User: Which surface of the target, a DUF2237 domain-containing protein from Acinetobacter, does this nanobody cover?

Target: MSYHPDPELNRLNVLGGALASCCFDPITGYYRDGFCHTGYADVGLHTVCAQMTSEFLSFSQRVGNDLTTPLPEVGFAGLQPGDFWCICVTRWVEAYQHQVAPPVKIHACHESVLQFVELETLMEYAV

Starting binder: DVQLVESGGGLVQPGGSLRLSCAASESISSVIILAWYRQGPGEQRELVAVIYLKILTRYADSVKGRFTISRDNAKNMVYLLMSNLRPEDTAVYYCNRFDYKPWGQGTQVTVSS

Here is the predicted structure of the unmutated complex.
């Protein structure tokens, strides 16, 4: 079941432009519409469009955020290095603190990420 | 692992107020998402209030305008100020980091005349 985004939340990226799509294959986003935007139901704030790396995926599995094991019952095939995915901002920050943060598609990261991460820091990981 | 211990529950009359506290065993300054949940008799645990690092807050519709979540990173404390309490607010209240499995014992709030 997909939710429509909350109309009161804007669609701006961290650079102030229109939020770009993150990925449609695999289709990502809290609402599974390919965009890293958010709404009141998205408590985790899936607002960072990150490119998966082997290091980030391994780290994520170790800290209880397994992004690699398929969950067929909900249509999640698991992620591979190179895939783009909308991840929780807290998980990106956690990885950053452990020096394994993945690159980000900067134009596809929602502006609310800036409440938690300095733009300069995020730009160091732009691809 | 950060352990979170809830306190401050009790028996209160409808319309009353109560402040719940949550003490963390280690620093919470880097914990981006902290939340209060509650579980009434025979019910599933539900999210009540969320606070994000930069004081952004969100609330369940049933408590909006009556409850206030706050955090004091220097004291490693999370608070839930509950006002205008109703019998349906009766529950065990839990404090936790978002998406973490270990739950504390919680603190019981009972609202009855």
């Amino acid at each position: 079941m997909s939710y429509h985004p909350d109309p009161e939340l804007n669609r701006l990226n961290v650079l102030g432009g229109a939020l770009a799509s993150c990925c449609f294959d695999p289709i990502t986003g809290y609402y599974r519409d390919g965009f890293c935007h958010t709404g009141y139901a998205d408590v985790g704030l899936h607002t960072v469009c990150a490119q998966m790396t082997s290091e980030f995926l391994s780290f994520s599995q170790r800290v209880g955020n397994d992004l690699t094991t398929p969950l067929p019952e909900v249509g999640f095939a698991g992620l591979q290095p190179g895939d783009f995915w909308c991840i929780c901002v807290t998980r990106w920050v956690e990885a950053y603190q452990h020096q394994v943060a993945p690159p980000v598609k900067i134009h596809a990261c929602h502006e609310s990420v800036l409440q938690f991460v300095e733009l300069e820091t995020l730009m160091e990981y732009a691809v | 692992d950060v352990q979170l211990v809830e306190s401050g529950g009790g028996l209160v009359q409808p319309g009353g107020s109560l402040r719940l506290s949550c003490a963390a065993s280690e620093s919470i300054s880097s914990v981006i998402i902290l939340a209060w949940y509650r579980q009434g008799p025979g019910e599933q645990r539900e999210l009540v209030a969320v606070i994000y690092l930069k004081i952004l807050t969100r609330y369940a519709d049933s408590v909006k305008g009556r409850f206030t979540i706050s955090r004091d990173n220097a004291k490693n404390m999370v608070y839930l100020l509950m006002s205008n309490l109703r019998p349906e607010d009766t529950a065990v209240y839990y404090c936790n980091r978002f998406d973490y499995k270990p739950w504390g014992q919680g603190t019981q709030v009972t609202v009855s005349s």

Reply: It covers the target loop from G39 to L45 and helical residues including T90, R91, V93 and F116. All structures and outcomes here are model predictions, so experiments might show something different.

User: The first step is D99N/Y100R in CDR3. Binder D99 forms a salt bridge with target R91, while Y100 has no steady contact. Is it harmful or helpful?

Reply: Helpful, by prediction, and it becomes the running best. The pose shifts: N99's backbone hydrogen-bonds to target R91, and R100 rests against V63 and forms a salt bridge with E94, despite R91's positive charge nearby. That bridge may help, but neither mutation is tested alone.

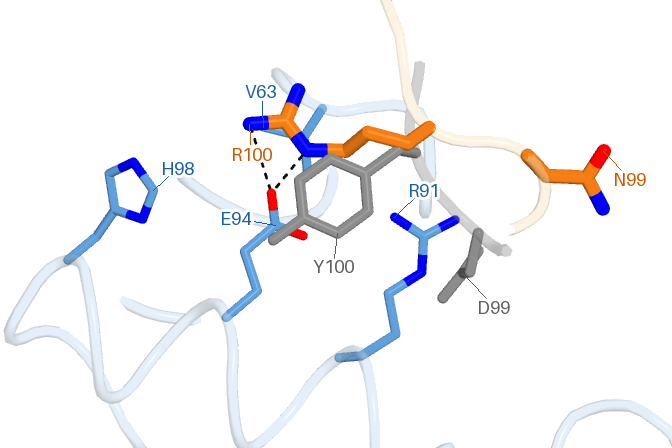
D99N/Y100R near target V63, R91 and E94, with old side chains gray, new ones orange and target residues blue. Only one of the repeated predictions is pictured each time, with dashes for its possible hydrogen bonds; some don't hold up in repeat predictions, and the text doesn't count them.

User: In CDR2, V50 packs against target V43 and K54 grazes Q115. Does V50Y/K54Y send binding up, down or leave it flat?

Reply: Far down, in the prediction, with no reliable pose. Tyrosine may be too bulky at position 50, though either mutation could be responsible.

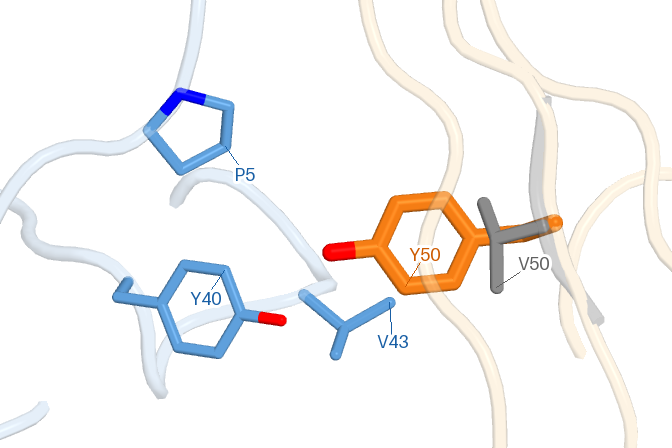
V50Y overlaid on the earlier pose, near target Y40 and V43.

User: Binder Y52 hydrogen-bonds to the backbone of target V43 and touches L45. Does Y52W tend to improve or spoil binding?

Reply: It is predicted to spoil it badly, leaving the binder's placement uncertain. Tryptophan is larger and lacks the hydroxyl that probably anchors Y52 to this loop.

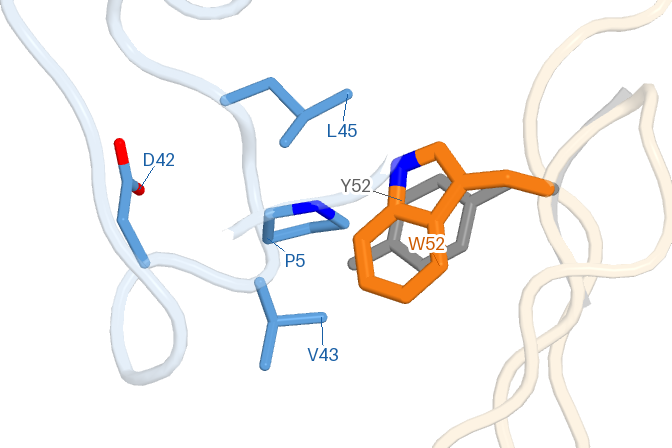
Y52W overlaid on the earlier pose, near target V43 and L45.

User: R58 in CDR2 hydrogen-bonds to the backbone of target G39 and Y40 and lies against Y40. Gain, loss or no change from R58V?

Reply: A large predicted loss, without a dependable pose. Valine's short, nonpolar side chain cannot make those bonds, which likely matters.

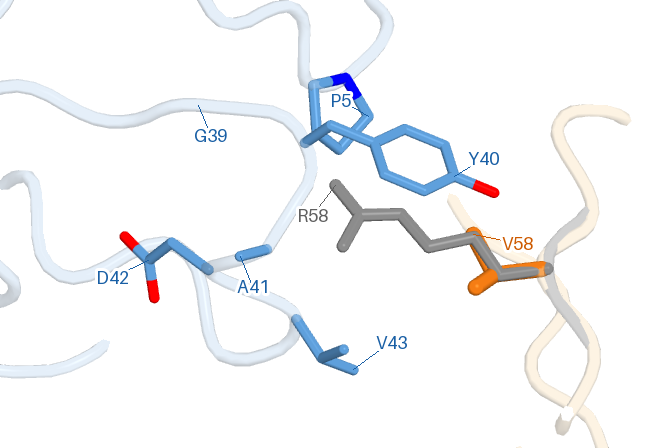
R58V overlaid on the earlier pose, near target G39 and Y40.

User: Is R58Y, replacing the same loop-binding arginine, harmful or helpful?

Reply: Very harmful, the model suggests, and no clear pose emerges. Tyrosine can donate a hydrogen bond, but perhaps the site needs a flexible, positive side chain.

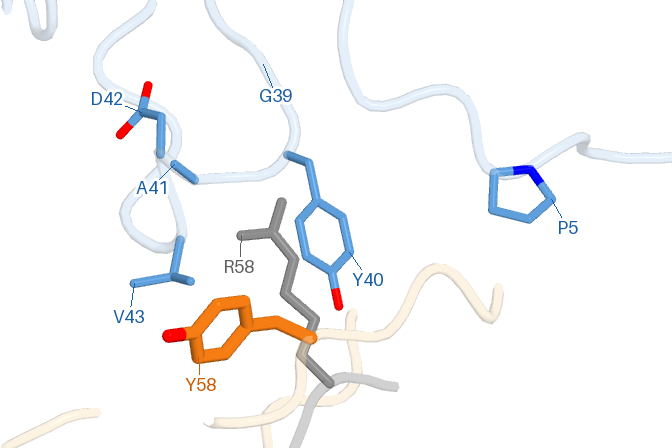
R58Y beside target G39 through V43.

User: Y52F/F98N changes the tyrosine bonded to target V43 and a CDR3 ring that contacts V43 and G44, its backbone bonding to R91. Up, down or flat?

Reply: Sharply down, as computed, with no trustworthy placement. Losing either the hydroxyl at 52 or the ring at 98 could explain it.

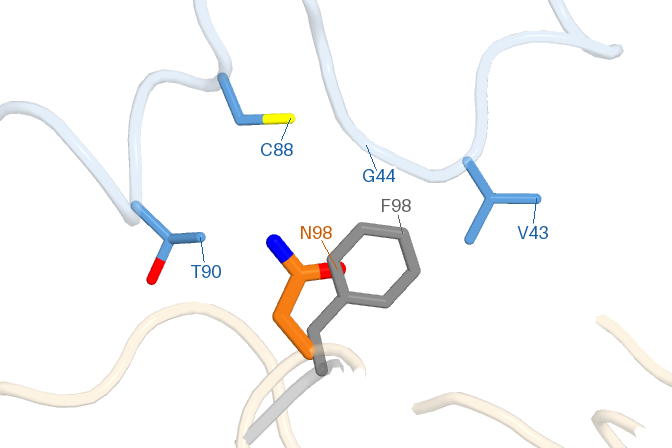
F98N overlaid on the earlier pose, near target V43, G44 and T90.

User: S30 in CDR1 brushes target Q97, and Y52 holds V43 and L45. Does S30Q/Y52W improve or spoil binding?

Reply: It is expected to spoil it severely, and the pose is unresolved. Y52W did that alone, so this says little about S30Q.

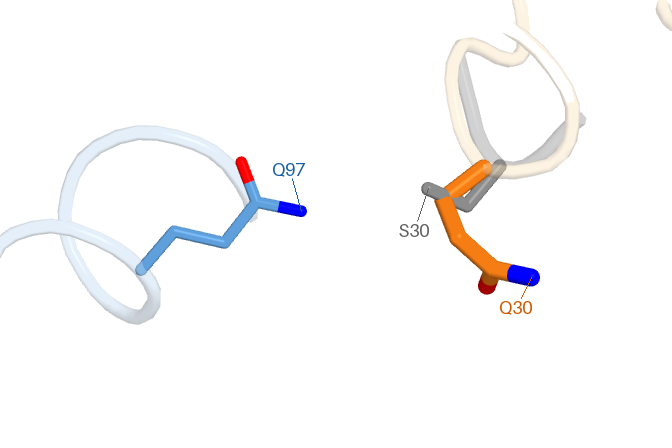
S30Q overlaid on the earlier pose, near target Q97.

User: Binder R58 bonds to target G39 and Y40, while R100 contacts V63 and E94. Gain, loss or no change from R58K/R100Y?

Reply: Essentially no predicted change, so the running best stays. K58 keeps the bonds to the target backbone and adds D42, while Y100 lies against R91 and hydrogen-bonds to E94. The backbone bonds from binder F98 and K101 disappear, so gains and losses may cancel.

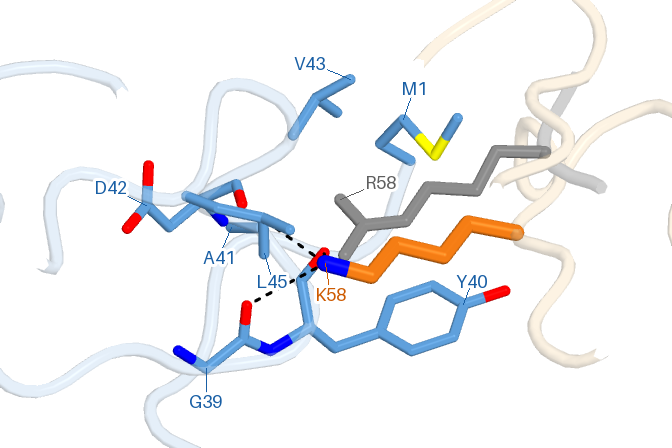
R58K beside target G39, Y40 and D42.

User: Binder F98 sits against target V43 and G44. Is F98W harmful or helpful?

Reply: Helpful, according to the model, and it joins the running best. W98 keeps those contacts and its backbone bond to target R91, and also reaches T90. The larger ring probably fills the space between loop and helix better.

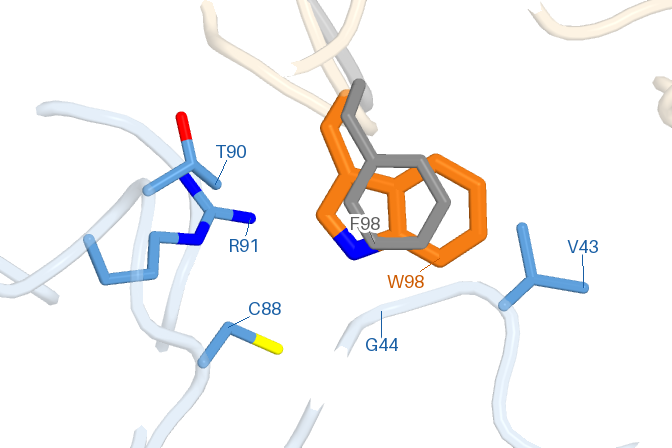
F98W among target V43, G44, T90 and R91.

User: Binder N99's backbone bonds to target R91. K101 touches V63 and G64, bonding backbone to backbone with V63. Up, down or flat for N99D/K101E?

Reply: Predicted binding goes far down, with no settled pose. The added negative charge may suit CDR3 poorly near target E94, but the two effects cannot be separated.

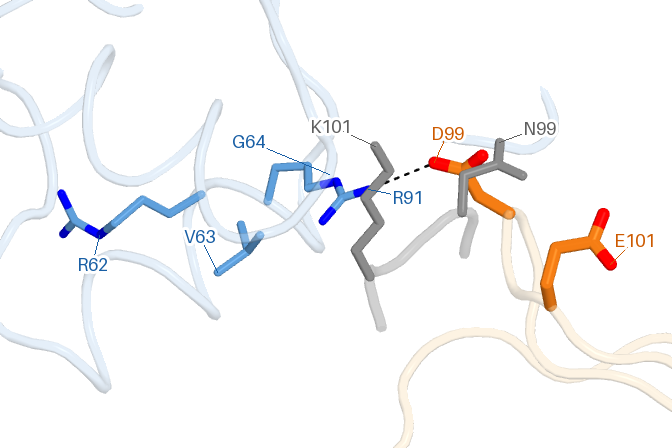
N99D/K101E near target V63, G64 and R91.

User: I33 in CDR1 rests on target G44 and T90. Does I33V tend to improve or spoil binding?

Reply: It spoils modelled binding badly, and the pose becomes unreliable. Valine is just one carbon smaller, which suggests that close packing matters here.

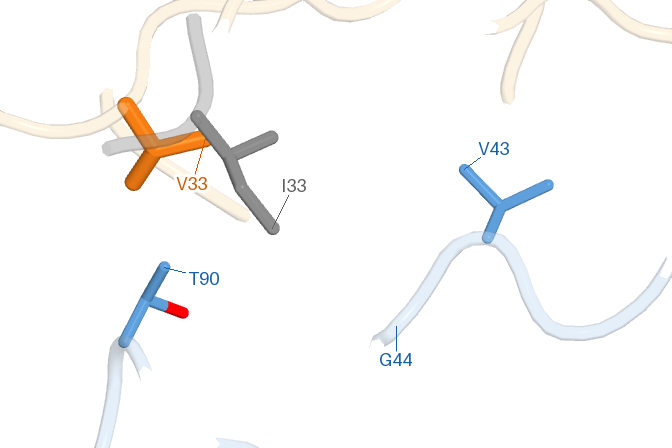
I33V near target V43, G44 and T90.

User: Gain, loss or no change from N99A, where the binder's backbone bonds to target R91?

Reply: A heavy computed loss, with no convincing pose. Alanine could make the same backbone bond, so the contacts do not explain this.

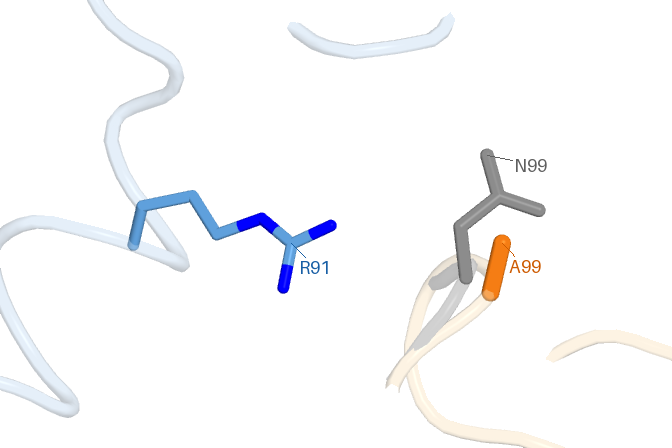
N99A overlaid on the earlier pose, near target R91.

User: With W98 present, binder Y52 packs against target V43 as well as L45 and keeps its hydrogen bond. Is Y52W harmful or helpful here?

Reply: Very harmful again in the prediction, with placement uncertain. The site still seems to need tyrosine's size or hydroxyl.

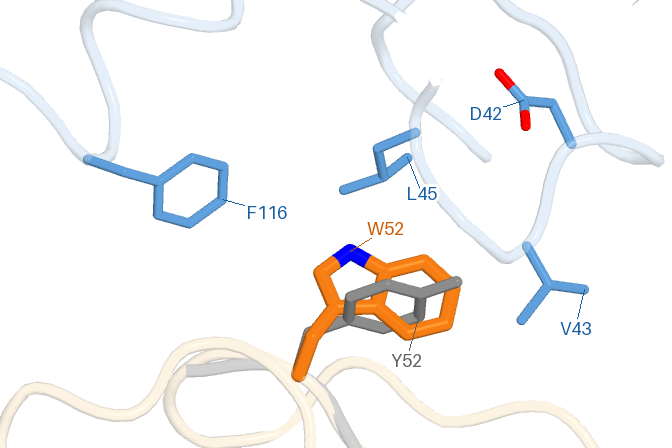
Y52W overlaid on the earlier pose, near target V43, L45 and F116.

User: Binder K101 lies against target V63 and G64 and bonds to V63's backbone. Up, down or flat for K101L?

Reply: Far up, by prediction, making this the running best. L101 keeps the same contacts, and binder K54 gains a hydrogen bond to the backbone of target Q115. Leucine plausibly suits nonpolar V63 better and removes a positive charge near target R62.

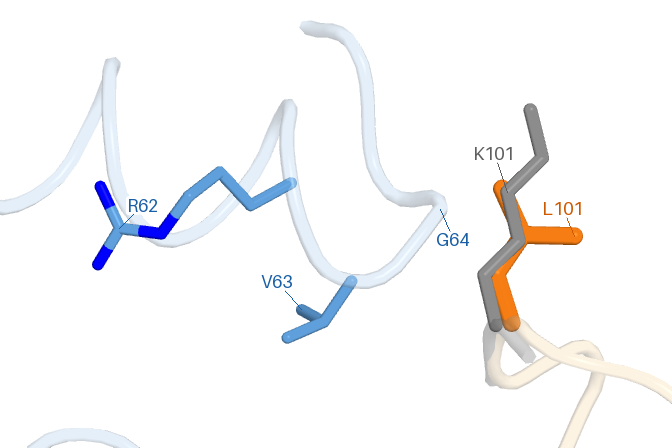
K101L beside target R62, V63 and G64.

User: In CDR2, T57 has no steady contact, while R58 touches target Y40 and bonds to its backbone. Does T57Y/R58I improve or spoil binding?

Reply: It is predicted to spoil it greatly, leaving no clear pose. Isoleucine likely shares valine's shortcomings at 58, although T57Y may contribute.

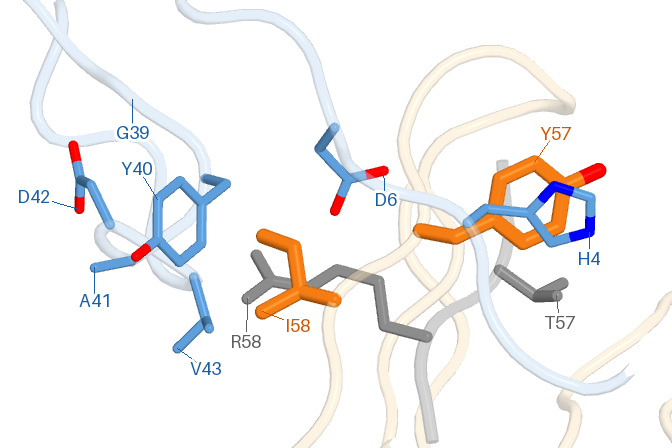
T57Y/R58I near target H4, D6 and Y40.

User: Binder R100 contacts target V63 and forms a salt bridge with E94. Gain, loss or no change from R100Y alone?

Reply: A large modelled loss, without a reliable pose. Losing the bridge may matter, yet tyrosine was tolerated alongside R58K before W98 and L101 arrived, so the cost seems to depend on context.

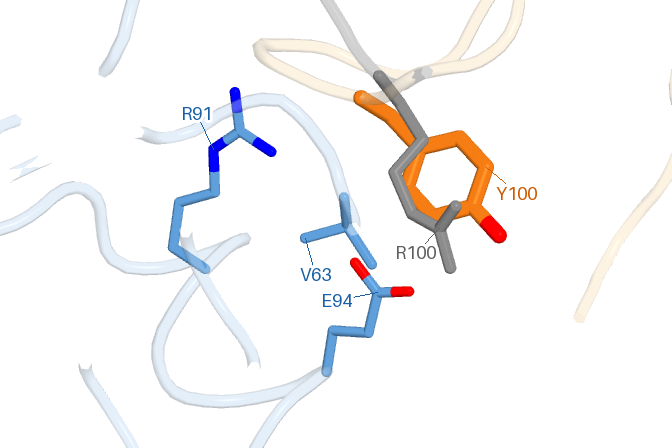
R100Y overlaid on the earlier pose, near target V63, R91 and E94.

User: I55 in CDR2 only skims target L45 and Q115. Is I55R harmful or helpful?

Reply: Very harmful, as computed. R55 finds no steady partner, and the hydrogen bonds from binder S30 to target Q97 and from K54 to Q115 vanish. A long, charged side chain may disturb how the binder sits.

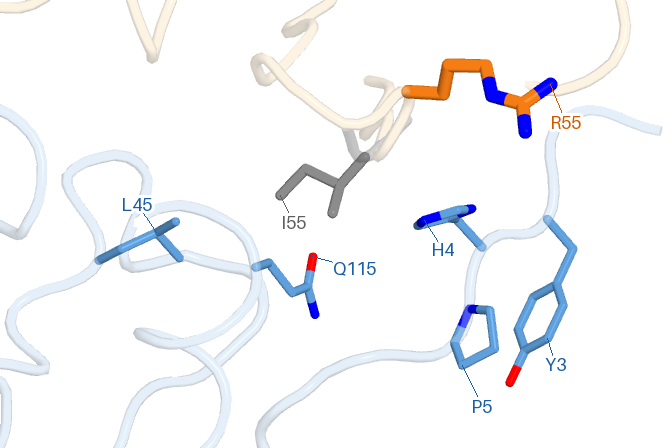
I55R near target P5, L45 and Q115.

User: Up, down or flat for R58K alone, replacing the arginine that holds target Y40?

Reply: About flat in the prediction, so the running best keeps arginine. K58 makes the same contacts with Y40, though binder K54 loses its bond to target Q115. Either long, positive side chain appears to serve.

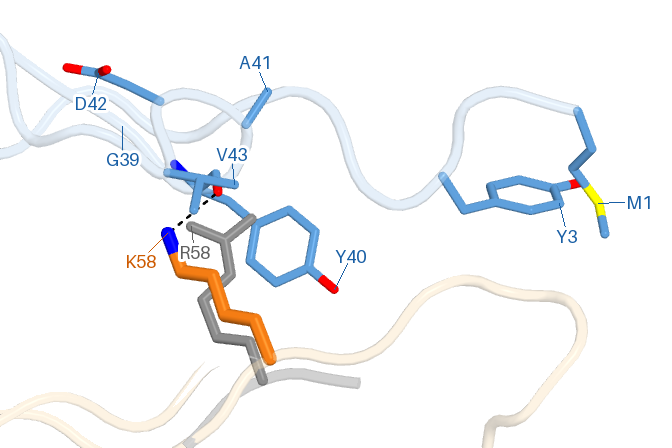
R58K beside target G39, Y40 and A41.

User: Does R100F, replacing the binder's contact with target V63 and E94, improve or spoil binding?

Reply: It is expected to spoil it severely, with the pose unresolved. Phenylalanine offers E94 neither a charge nor a hydrogen bond, which is a likely cause.

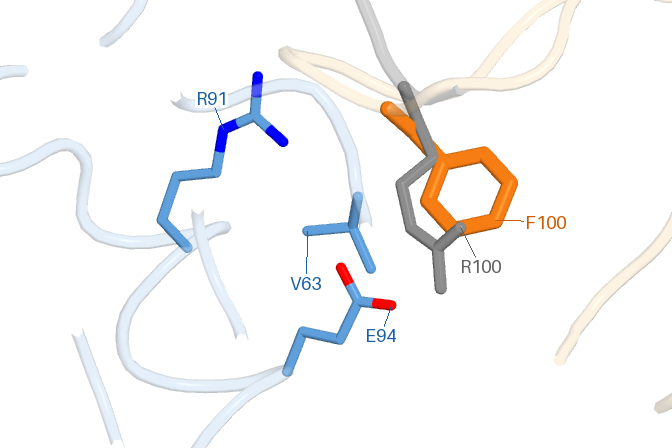
R100F overlaid on the earlier pose, near target V63, R91 and E94.

User: Which design is best overall, and what does this target want from a binder?

Reply: The best carries F98W/D99N/Y100R/K101L. It is predicted to be far better than the start, with a confidently modelled interface.

Final binder: DVQLVESGGGLVQPGGSLRLSCAASESISSVIILAWYRQGPGEQRELVAVIYLKILTRYADSVKGRFTISRDNAKNMVYLLMSNLRPEDTAVYYCNRWNRLPWGQGTQVTVSS

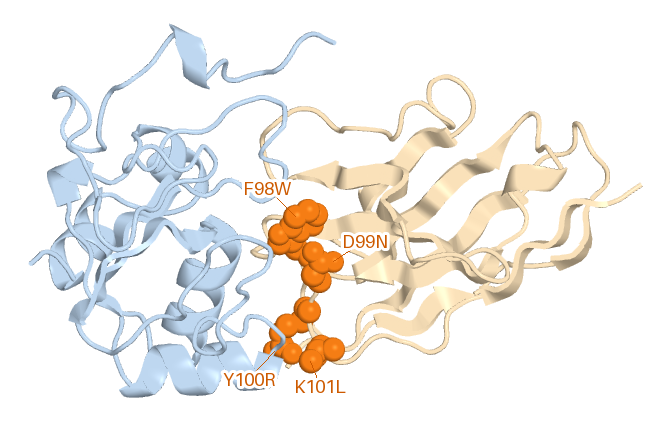
The final complex, with the target pale blue, the binder pale orange and the mutated side chains as orange spheres.

In CDR3, the predictions favor tryptophan at 98 spanning target V43, G44 and T90, asparagine at 99 beside R91, arginine at 100 paired with E94, and leucine at 101 against V63 and G64. Along the target loop, they favor binder isoleucine at 33, tyrosine at 52 bonding to V43's backbone, and arginine or lysine at 58 bonding to Y40's. Binder I32 and L53 add nonpolar contacts with target F116, though neither was varied.

The predictions argue against shrinking binder residues 33 or 99, tryptophan at 52, arginine at 55, nonpolar or aromatic residues at 58 and, in the final design, an aromatic ring at 100. They also disfavor making 99 and 101 acidic together.